The target is a ladderlectin-like protein from Percomorphaceae.

Target sequence: MIGASKAQEIVCPEGWTRFQGRCYYYNTEALTWPEADANCAGLEASLVSIHSPQEYTFLFQQVPVNGISATWLGGFYLEGEWMWLDGSWFYQGFFAEPSPYNTNPCLSVFSSDGWINYNCNQYFPSFCVKAALSHTGQTE

Starting minibinder: MTVKEARIERKKALAEVVKVNREVDAKGTETEKDEEALQKAAVEYLRAYKRLILAVKEEEARASQ

A model of the two together, with the target as the first chain:
């Protein structure tokens, strides 16, 4: 075994893609935002909360090139503010031309247009995220 | 509210979203009243999730002492 931990193996489930210590899953089944959230929870994950430009670029590259559909993210609007599902601060500056928030309180990304808010009952694919397991930690 | 209670409330809110969507889809047409019911169910889900986020933060704050 290598004596330094800098080369530790990051483990993601089959079908998930690794990025910066986390595992990402693009679910192609079209679901409403609450259903997409519950689907991620059933995989022990959550809808994606975006915390860096690098993460945004990575996720944008995962959306199909011929994208004709938005993809659900873990952002939502309630009582005058946008929030991420993980409770972190939401920066609104990435909206190009947002729709009215009260009727479109659920966040998505569209492959050619970036960040778009929609009615939560639209049926879209989604991104799930969870922490990757370190092979130098413990199993089970 | 506890995290356990908030998770239960979120599951109940999800069940209502699914129920309302199923009822509207079964009709084959969507009225303005149906749009209002869908929106209400979705907003209640968001409220339940916000309560869960707050409950988790509160529990973490207590555990860190």
């Amino acid at each position: 075994m290598i004596g330094a931990s800098k080369a530790q193996e990051i483990v993601c489930p089959e079908g998930w893609t690794r990025f910066q210590g986390r595992c990402y899953y693009y679910n192609t089944e079209a679901l409403t935002w609450p259903e997409a959230d519950a689907n991620c929870a059933g995989l022990e994950a959550s809808l994606v909360s975006i915390h860096s430009p690098q993460e945004y670029t990575f996720l944008f590259q995962q959306v199909p090139v011929n994208g004709i559909s938005a993809t659900w993210l873990g952002g939502f609007y309630l009582e005058g503010e946008w929030m991420w599902l993980d409770g972190s601060w939401f920066y609104q500056g990435f909206f190009a031309e947002p729709s009215p928030y009260n009727t479109n309180p659920c966040l998505s990304v569209f492959s050619s247009d970036g960040w778009i808010n929609y009615n939560c009952n639209q049926y879209f694919p989604s991104f799930c995220v969870k922490a990757a397991l370190s092979h130098t930690g413990q199993t089970e | 509210m506890t995290v356990k209670e908030a998770r239960i409330e979120r599951k109940k809110a999800l069940a209502e979203v699914v129920k309302v969507n199923r009822e509207v889809d079964a009709k084959g047409t969507e009225t303005e009243k149906d749009e209002e019911a869908l929106q209400k169910a979705a907003v209640e889900y968001l409220r339940a999730y916000k309560r869960l986020i707050l409950a988790v933060k509160e529990e973490e704050a207590r555990a860190s002492q």

All structures here are computed models, and the binding outcomes are predictions drawn from them, not measurements.

The first step makes three edits to the binder's second helix: Q39E, Y45I and Y49F. Gln39 hydrogen-bonds to the backbone of target Asn102. Tyr45 lies against target Trp33, Pro34 and Asp37, hydrogen-bonding to the aspartate, while Tyr49 rests on target Asp37 and Leu85. The predicted interface is far worse than that of the start, which remains the working design. No reliable bound arrangement emerges, though losing the bond to Asp37 may contribute.

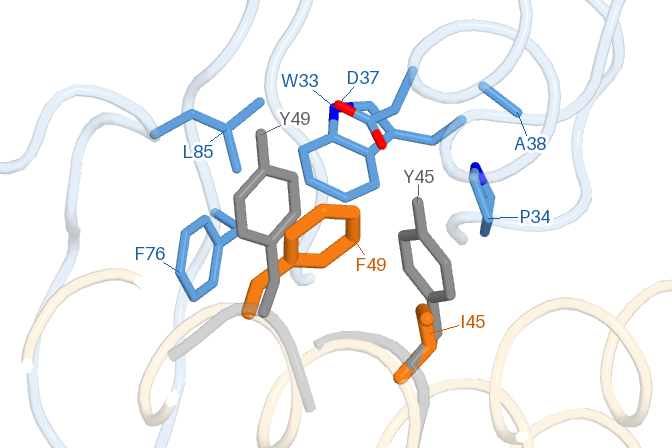
Y49F and Y45I near target Trp33, Asp37 and Leu85, with old side chains in gray, new ones in orange and target residues in blue. In every panel, a dashed line is a polar contact in that particular model; the discussion ignores those that don't recur across predictions.

Next, Y45L, Y49R and K50H replace the same two tyrosines plus binder Lys50, which touches target Leu78 and Met83 and pairs with Glu79. The way I read the prediction, this is a large loss for binding. The variant has no dependable placement, but I suspect arginine sits poorly beside the target's nonpolar Leu85.

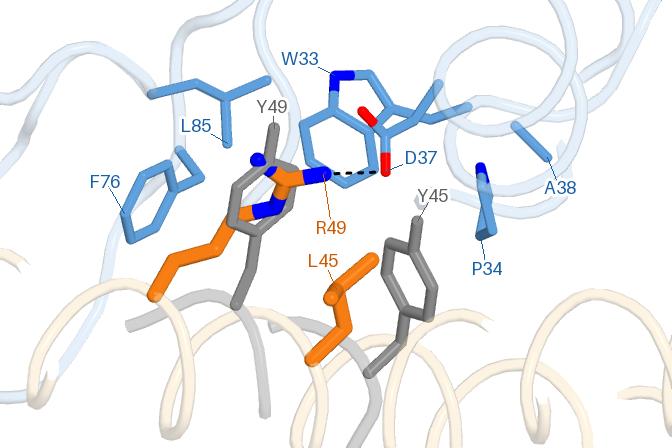
Y49R and Y45L beside target Trp33, Asp37, Phe76 and Leu85.

K19R and E23K change first-helix residues with no stable target contact, and V43L changes a second-helix residue that grazes target Leu78. For this variant, predicted binding improves, so all three edits enter the working design. None of the new side chains holds a steady contact with the target, which leaves the gain unexplained.

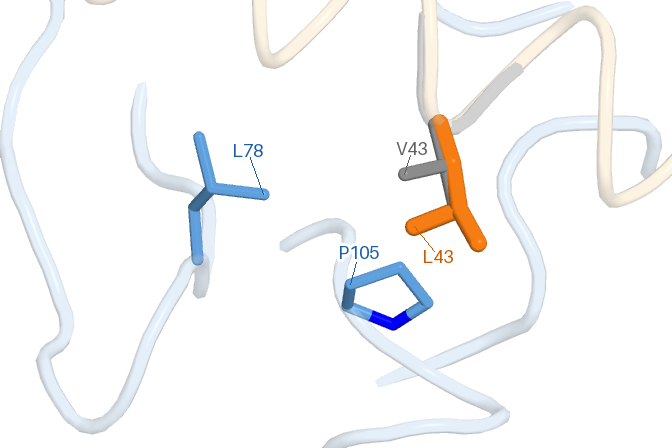
V43L with target Leu78 and Pro105.

Now take L14T, V17N and L38I. Binder Leu14 covers target Pro34, Glu35 and Ala38, Val17 also meets that proline, and Leu38 leans on target Asn121 and bonds to it through the backbone. The modelled interface binds far worse. There is no trustworthy complex to inspect, but two polar replacements plausibly make a poor cover for the proline's nonpolar ring.

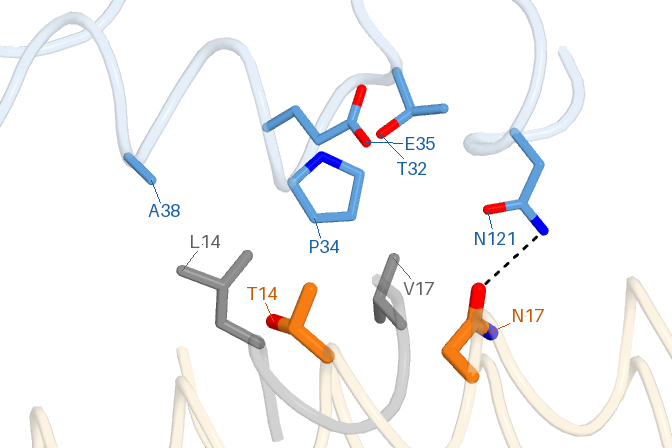
L14T and V17N around target Pro34, Glu35 and Ala38.

L14M, Y45K and K50R alter the leucine over target Pro34, the tyrosine bonded to target Asp37, and the lysine now paired with target Glu79 and Glu81. The computed interface falls far below that of the working design, with no clear docking position. Lysine could in principle pair with Asp37, so my guess is that charge cannot replace the ring at binder position 45, although the other edits may share the blame.

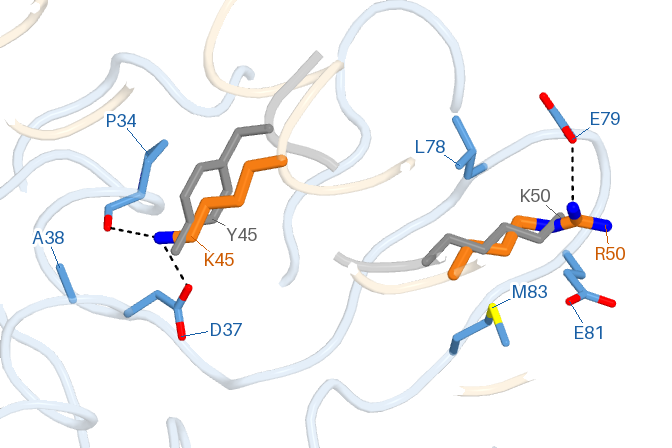
K50R and Y45K with target Pro34, Asp37, Glu79 and Glu81.

The next step combines V18Q, A42N and Y49L. The old valine touches target Glu35, the alanine target Cys120, and the tyrosine target Asp37 and Leu85. As I see it, this is a predicted gain for binding, and all three edits carry forward.

Binder Gln18 hydrogen-bonds to Glu35, and Asn42 keeps the Cys120 contact while bonding to target Asn121. Leu49 reaches target Trp33 and Phe76 as well as the tyrosine's former partners, suggesting that a compact hydrophobe fits this aromatic patch better. Elsewhere, binder Arg47 gains a salt bridge to target Glu79, and Tyr45 a bond to the backbone of target Pro34. In exchange, binder Asn21 and Leu38 lose their bonds to Asn121, and Leu14 leaves target Ala38. No single edit can claim the credit.

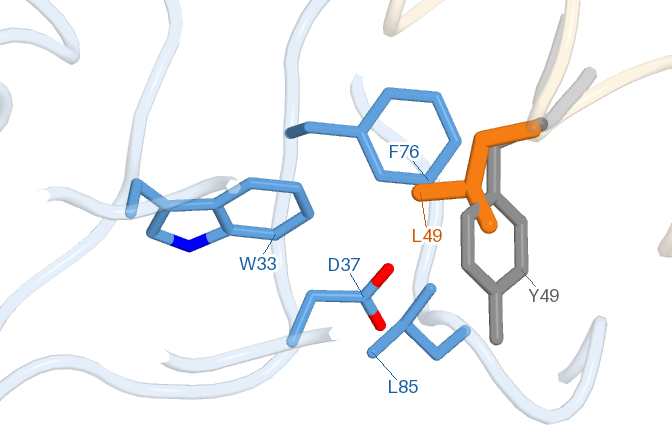
Y49L among target Trp33, Asp37, Phe76 and Leu85.

N21Q, N42E and L46Q follow. Binder Asn21 bonds to target Tyr123, Asn42 bonds to target Asn121, and Leu46 nestles against target Trp33, Phe76 and Pro105. Predicted binding deteriorates sharply. The model cannot place the variant with confidence; pushing a polar amide into that hydrophobic patch is one likely cost.

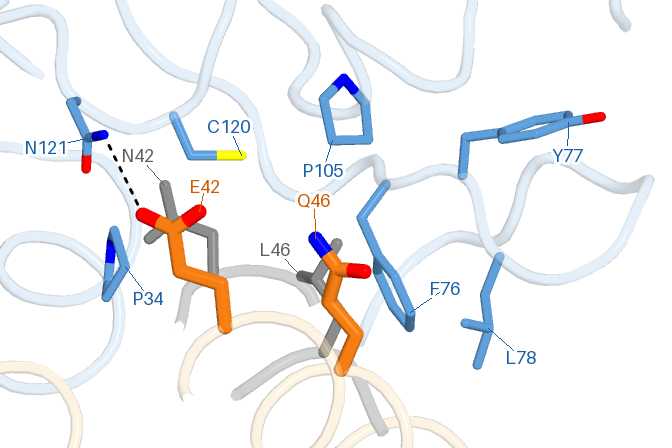
L46Q and N42E near target Phe76, Pro105, Cys120 and Asn121.

N42G, Y45L and I53V shrink the asparagine on target Cys120 and Asn121, the tyrosine on target Trp33, Pro34 and Asp37, and the isoleucine on target Phe76 and Leu85. This interface is predicted to bind far worse. Binder Gly42 holds no lasting contact, Leu45 keeps only Pro34, and Val53 only Leu85. The smaller residues probably give up too much packing and hydrogen bonding.

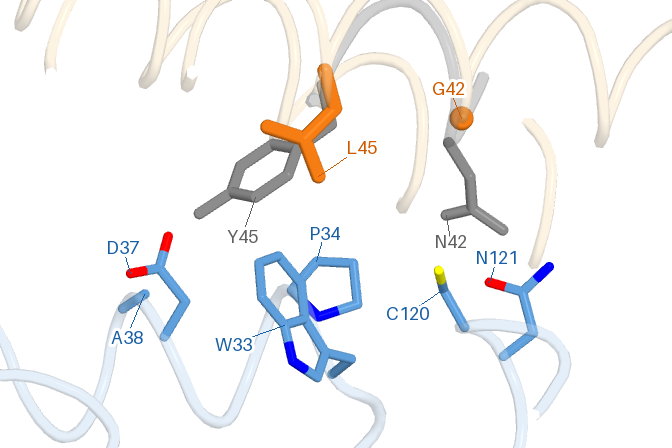
Y45L and N42G with target Trp33, Pro34, Asp37 and Asn121.

Then come L46V, R47Q and K57L. Binder Leu46 sits on target Trp33, Phe76 and Pro105, Arg47 lies along target Leu78 and pairs with Glu79, and Lys57 skims target Gly87. The expected interface is much poorer than the working design's. No convincing complex forms, so I can only infer that valine lacks reach and that neutral glutamine forfeits a useful salt bridge.

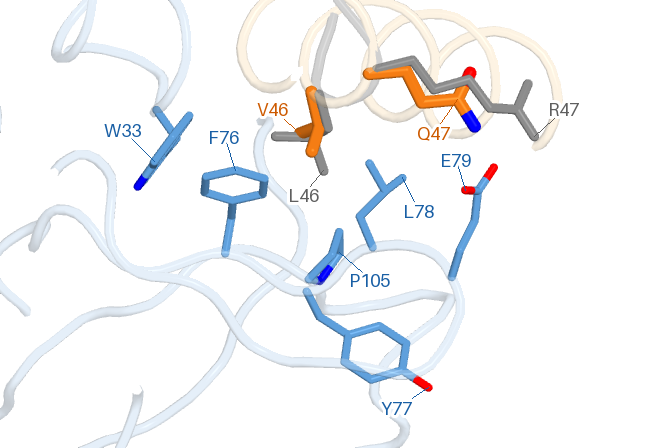
L46V and R47Q, overlaid on the earlier design's pose, near target Trp33, Phe76, Leu78 and Glu79.

Q39G, L46F and R47F change that same leucine and arginine, along with the glutamine now resting on target Thr103. I read this as a large predicted loss. Binder Phe46 keeps the leucine's partners and adds target Leu78, Cys106 and Cys120, while Phe47 touches target Leu78 and Glu79 without a charge pair. Binder Gly39 loses contact, and Asn42 comes off Cys120. Touching more residues need not mean a better fit, and the bulkier ring at 46 may displace its neighbours.

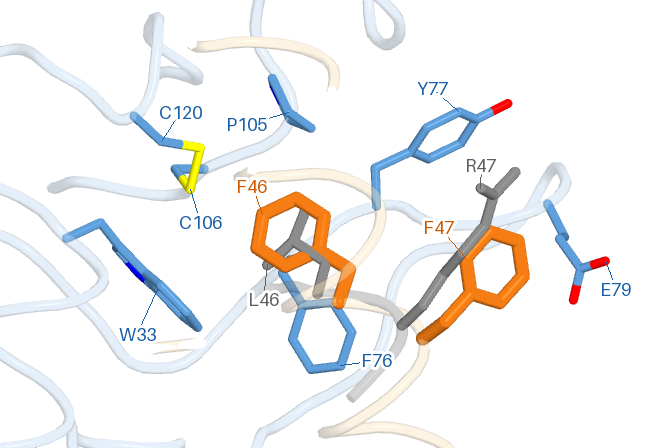
L46F and R47F against target Trp33, Phe76, Glu79 and Cys120.

With Q39S, N42F and L46M, the edits fall on the binder's contacts with target Thr103, with Cys120 and Asn121, and with the Trp33 patch. Binding probably weakens a great deal, going by the model. Binder Ser39 has no stable partner, Phe42 meets target Pro34, Cys120 and Asn121 without the hydrogen bond, and Met46 trades target Pro105 for Leu78. Added nonpolar bulk apparently fails to make up for what is lost.

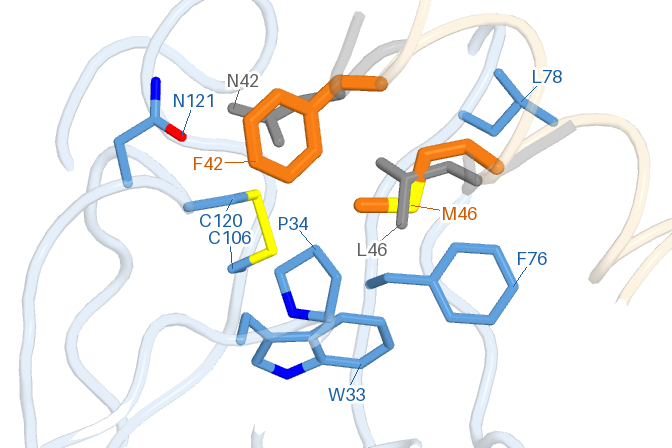
L46M and N42F beside target Trp33, Phe76, Cys120 and Asn121.

L43R, Y45V and I53V replace a leucine that brushes target Leu78, the tyrosine bonded to target Asp37, and the isoleucine on target Phe76 and Leu85. The computed interface binds far worse. Binder Arg43 still only brushes Leu78, Val45 hardly reaches target Pro34, and Val53 loses Phe76. The two valines look like the likelier causes.

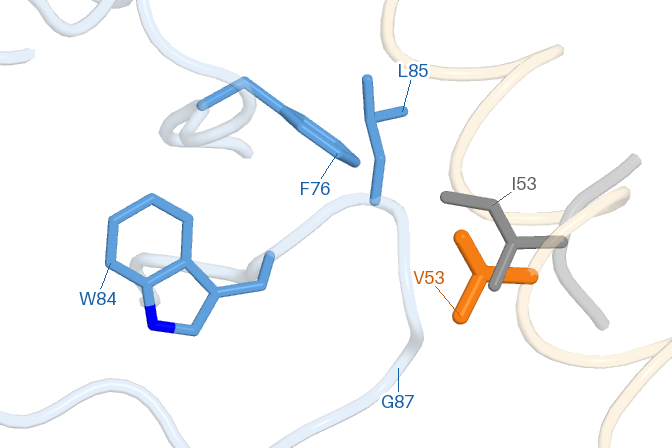
I53V near target Phe76 and Leu85.

In the step with D25V, Q39Y and K50V, the old aspartate bonds to target Tyr123, the glutamine touches target Thr103, and the lysine lies across target Leu78 and Met83. The predicted interface is worse than the working design's, though not drastically. Binder Val25 loses its partner and Tyr39 just grazes target Asn102. Val50 keeps the lysine's packing and adds target Phe76, which may cushion the loss of a hydrogen bond and a positive charge.

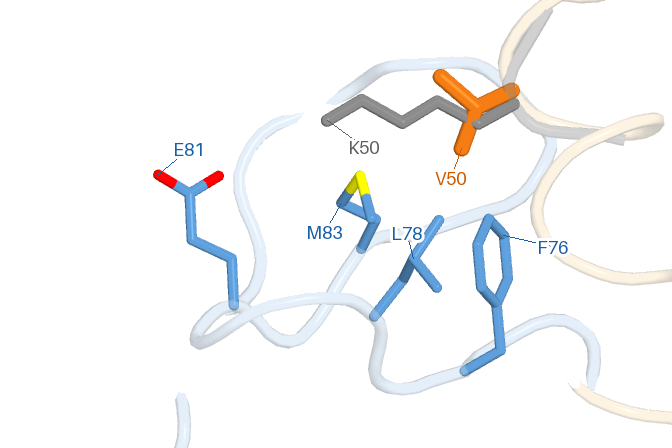
K50V with target Phe76, Leu78, Glu81 and Met83.

N21Q, L38F and L49F enlarge the asparagine bonded to target Tyr123, the leucine on target Asn121, and the leucine among target Trp33, Asp37, Phe76 and Leu85. To my eye, the prediction is a heavy loss. Binder Gln21 keeps its bond and Phe38 adds target Pro34 and Cys120, but Phe49 misses Trp33 and Asn42 loses its bond to Asn121. Despite new bonds to target Asn119 elsewhere, the rings may keep the helix from seating properly.

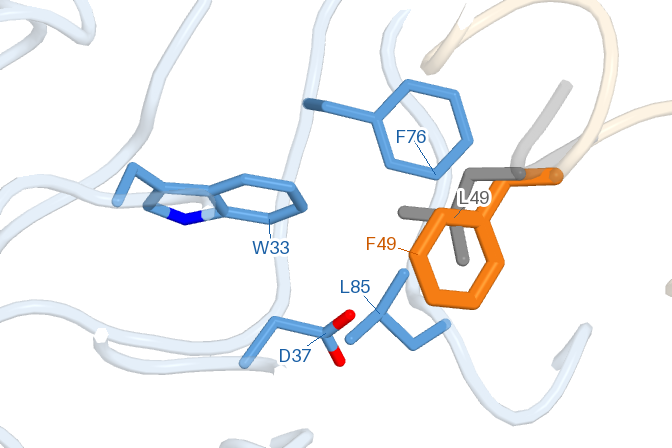
L49F among target Trp33, Asp37, Phe76 and Leu85.

L14F, L38Q and Q39D change the leucine on target Pro34 and Glu35, the leucine on target Asn121, and the glutamine on target Thr103. Modelled binding improves, and this becomes the working design. Binder Phe14 spans Pro34, Glu35 and Ala38 of the target, Gln38 stays on Asn121, and Asp39 hydrogen-bonds to target Asn119, although Tyr45 loses its bond to the Pro34 backbone. Broader cover of the target helix and a carboxylate accepting a bond from an amide could both help.

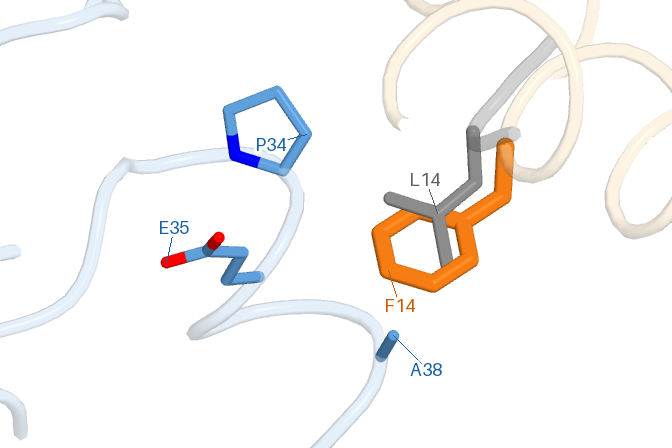
L14F over target Pro34, Glu35 and Ala38.

Y45F, L46I and R47N remove the hydroxyl bonded to target Asp37, reshape the side chain on target Trp33, Phe76 and Pro105, and drop the charge paired with target Glu79. The interface is expected to bind far worse, and the model finds no settled placement. Keeping a ring and a hydrophobe seems insufficient here, perhaps because the hydroxyl, the branching or the charge matters too.

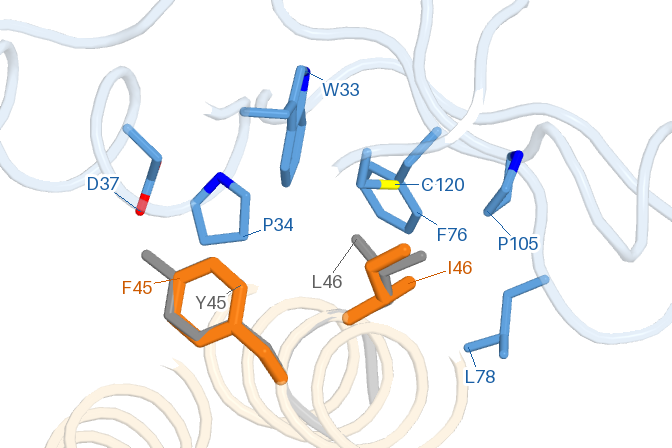
L46I and Y45F near target Trp33, Asp37, Phe76 and Pro105.

R10W, N42S and L43I replace an arginine salt-bridged to target Asp37, the asparagine on target Cys120 and Asn121, and the leucine brushing target Leu78. The predicted interface is far worse than that of the working design. Binder Trp10 rests on target Ala41 instead, Ser42 makes only glancing contacts, and Ile43 stays marginal. Losing both the salt bridge and the asparagine's hydrogen bond probably outweighs a new backbone bond from binder Gln38 to Asn121.

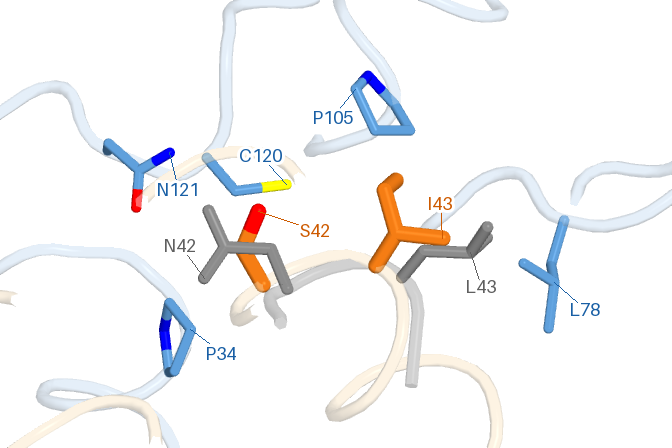
N42S and L43I with target Leu78, Pro105, Cys120 and Asn121.

The best design overall carries L14F, V18Q, K19R, E23K, L38Q, Q39D, A42N, V43L and Y49L. Its interface is modelled with confidence, and its predicted binding is far better than the start's.

Final sequence: MTVKEARIERKKAFAEVQRVNRKVDAKGTETEKDEEAQDKANLEYLRALKRLILAVKEEEARASQ

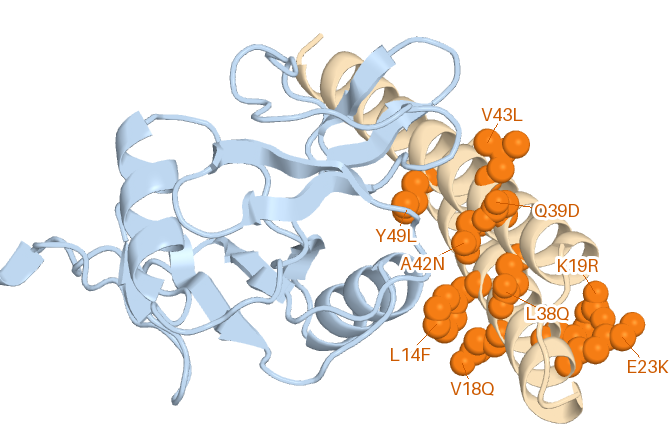
The whole final complex, with the target in pale blue, the binder in pale orange and side chains that differ from the start as orange spheres.

So what does this target want? Every edit came with others, so single-position preferences are inferences. The predictions favor a fitted hydrophobic core, with binder Leu46, Leu49 and Ile53 covering the patch formed by target Trp33, Phe76, Leu85 and Pro105. Beside it, binder Tyr45 supplies a ring for packing and a hydroxyl for target Asp37, which also takes a salt bridge from binder Arg10. Nonpolar Phe14 and Val17 on the binder cover target Pro34.

Around that core, the predictions favor positive charges at binder positions 47 and 50, facing target Glu79 and Glu81. They also favor short hydrogen-bonding side chains, Asp39 and Asn42, facing target Asn119 and Asn121. They argue against replacing binder Tyr45 or Leu46, since every variant that does so fares far worse. Also avoid polar residues at binder positions 14 and 17, a shorter side chain at 53, and phenylalanine at 38, 42 or 49, even where the extra bulk reaches more of the target.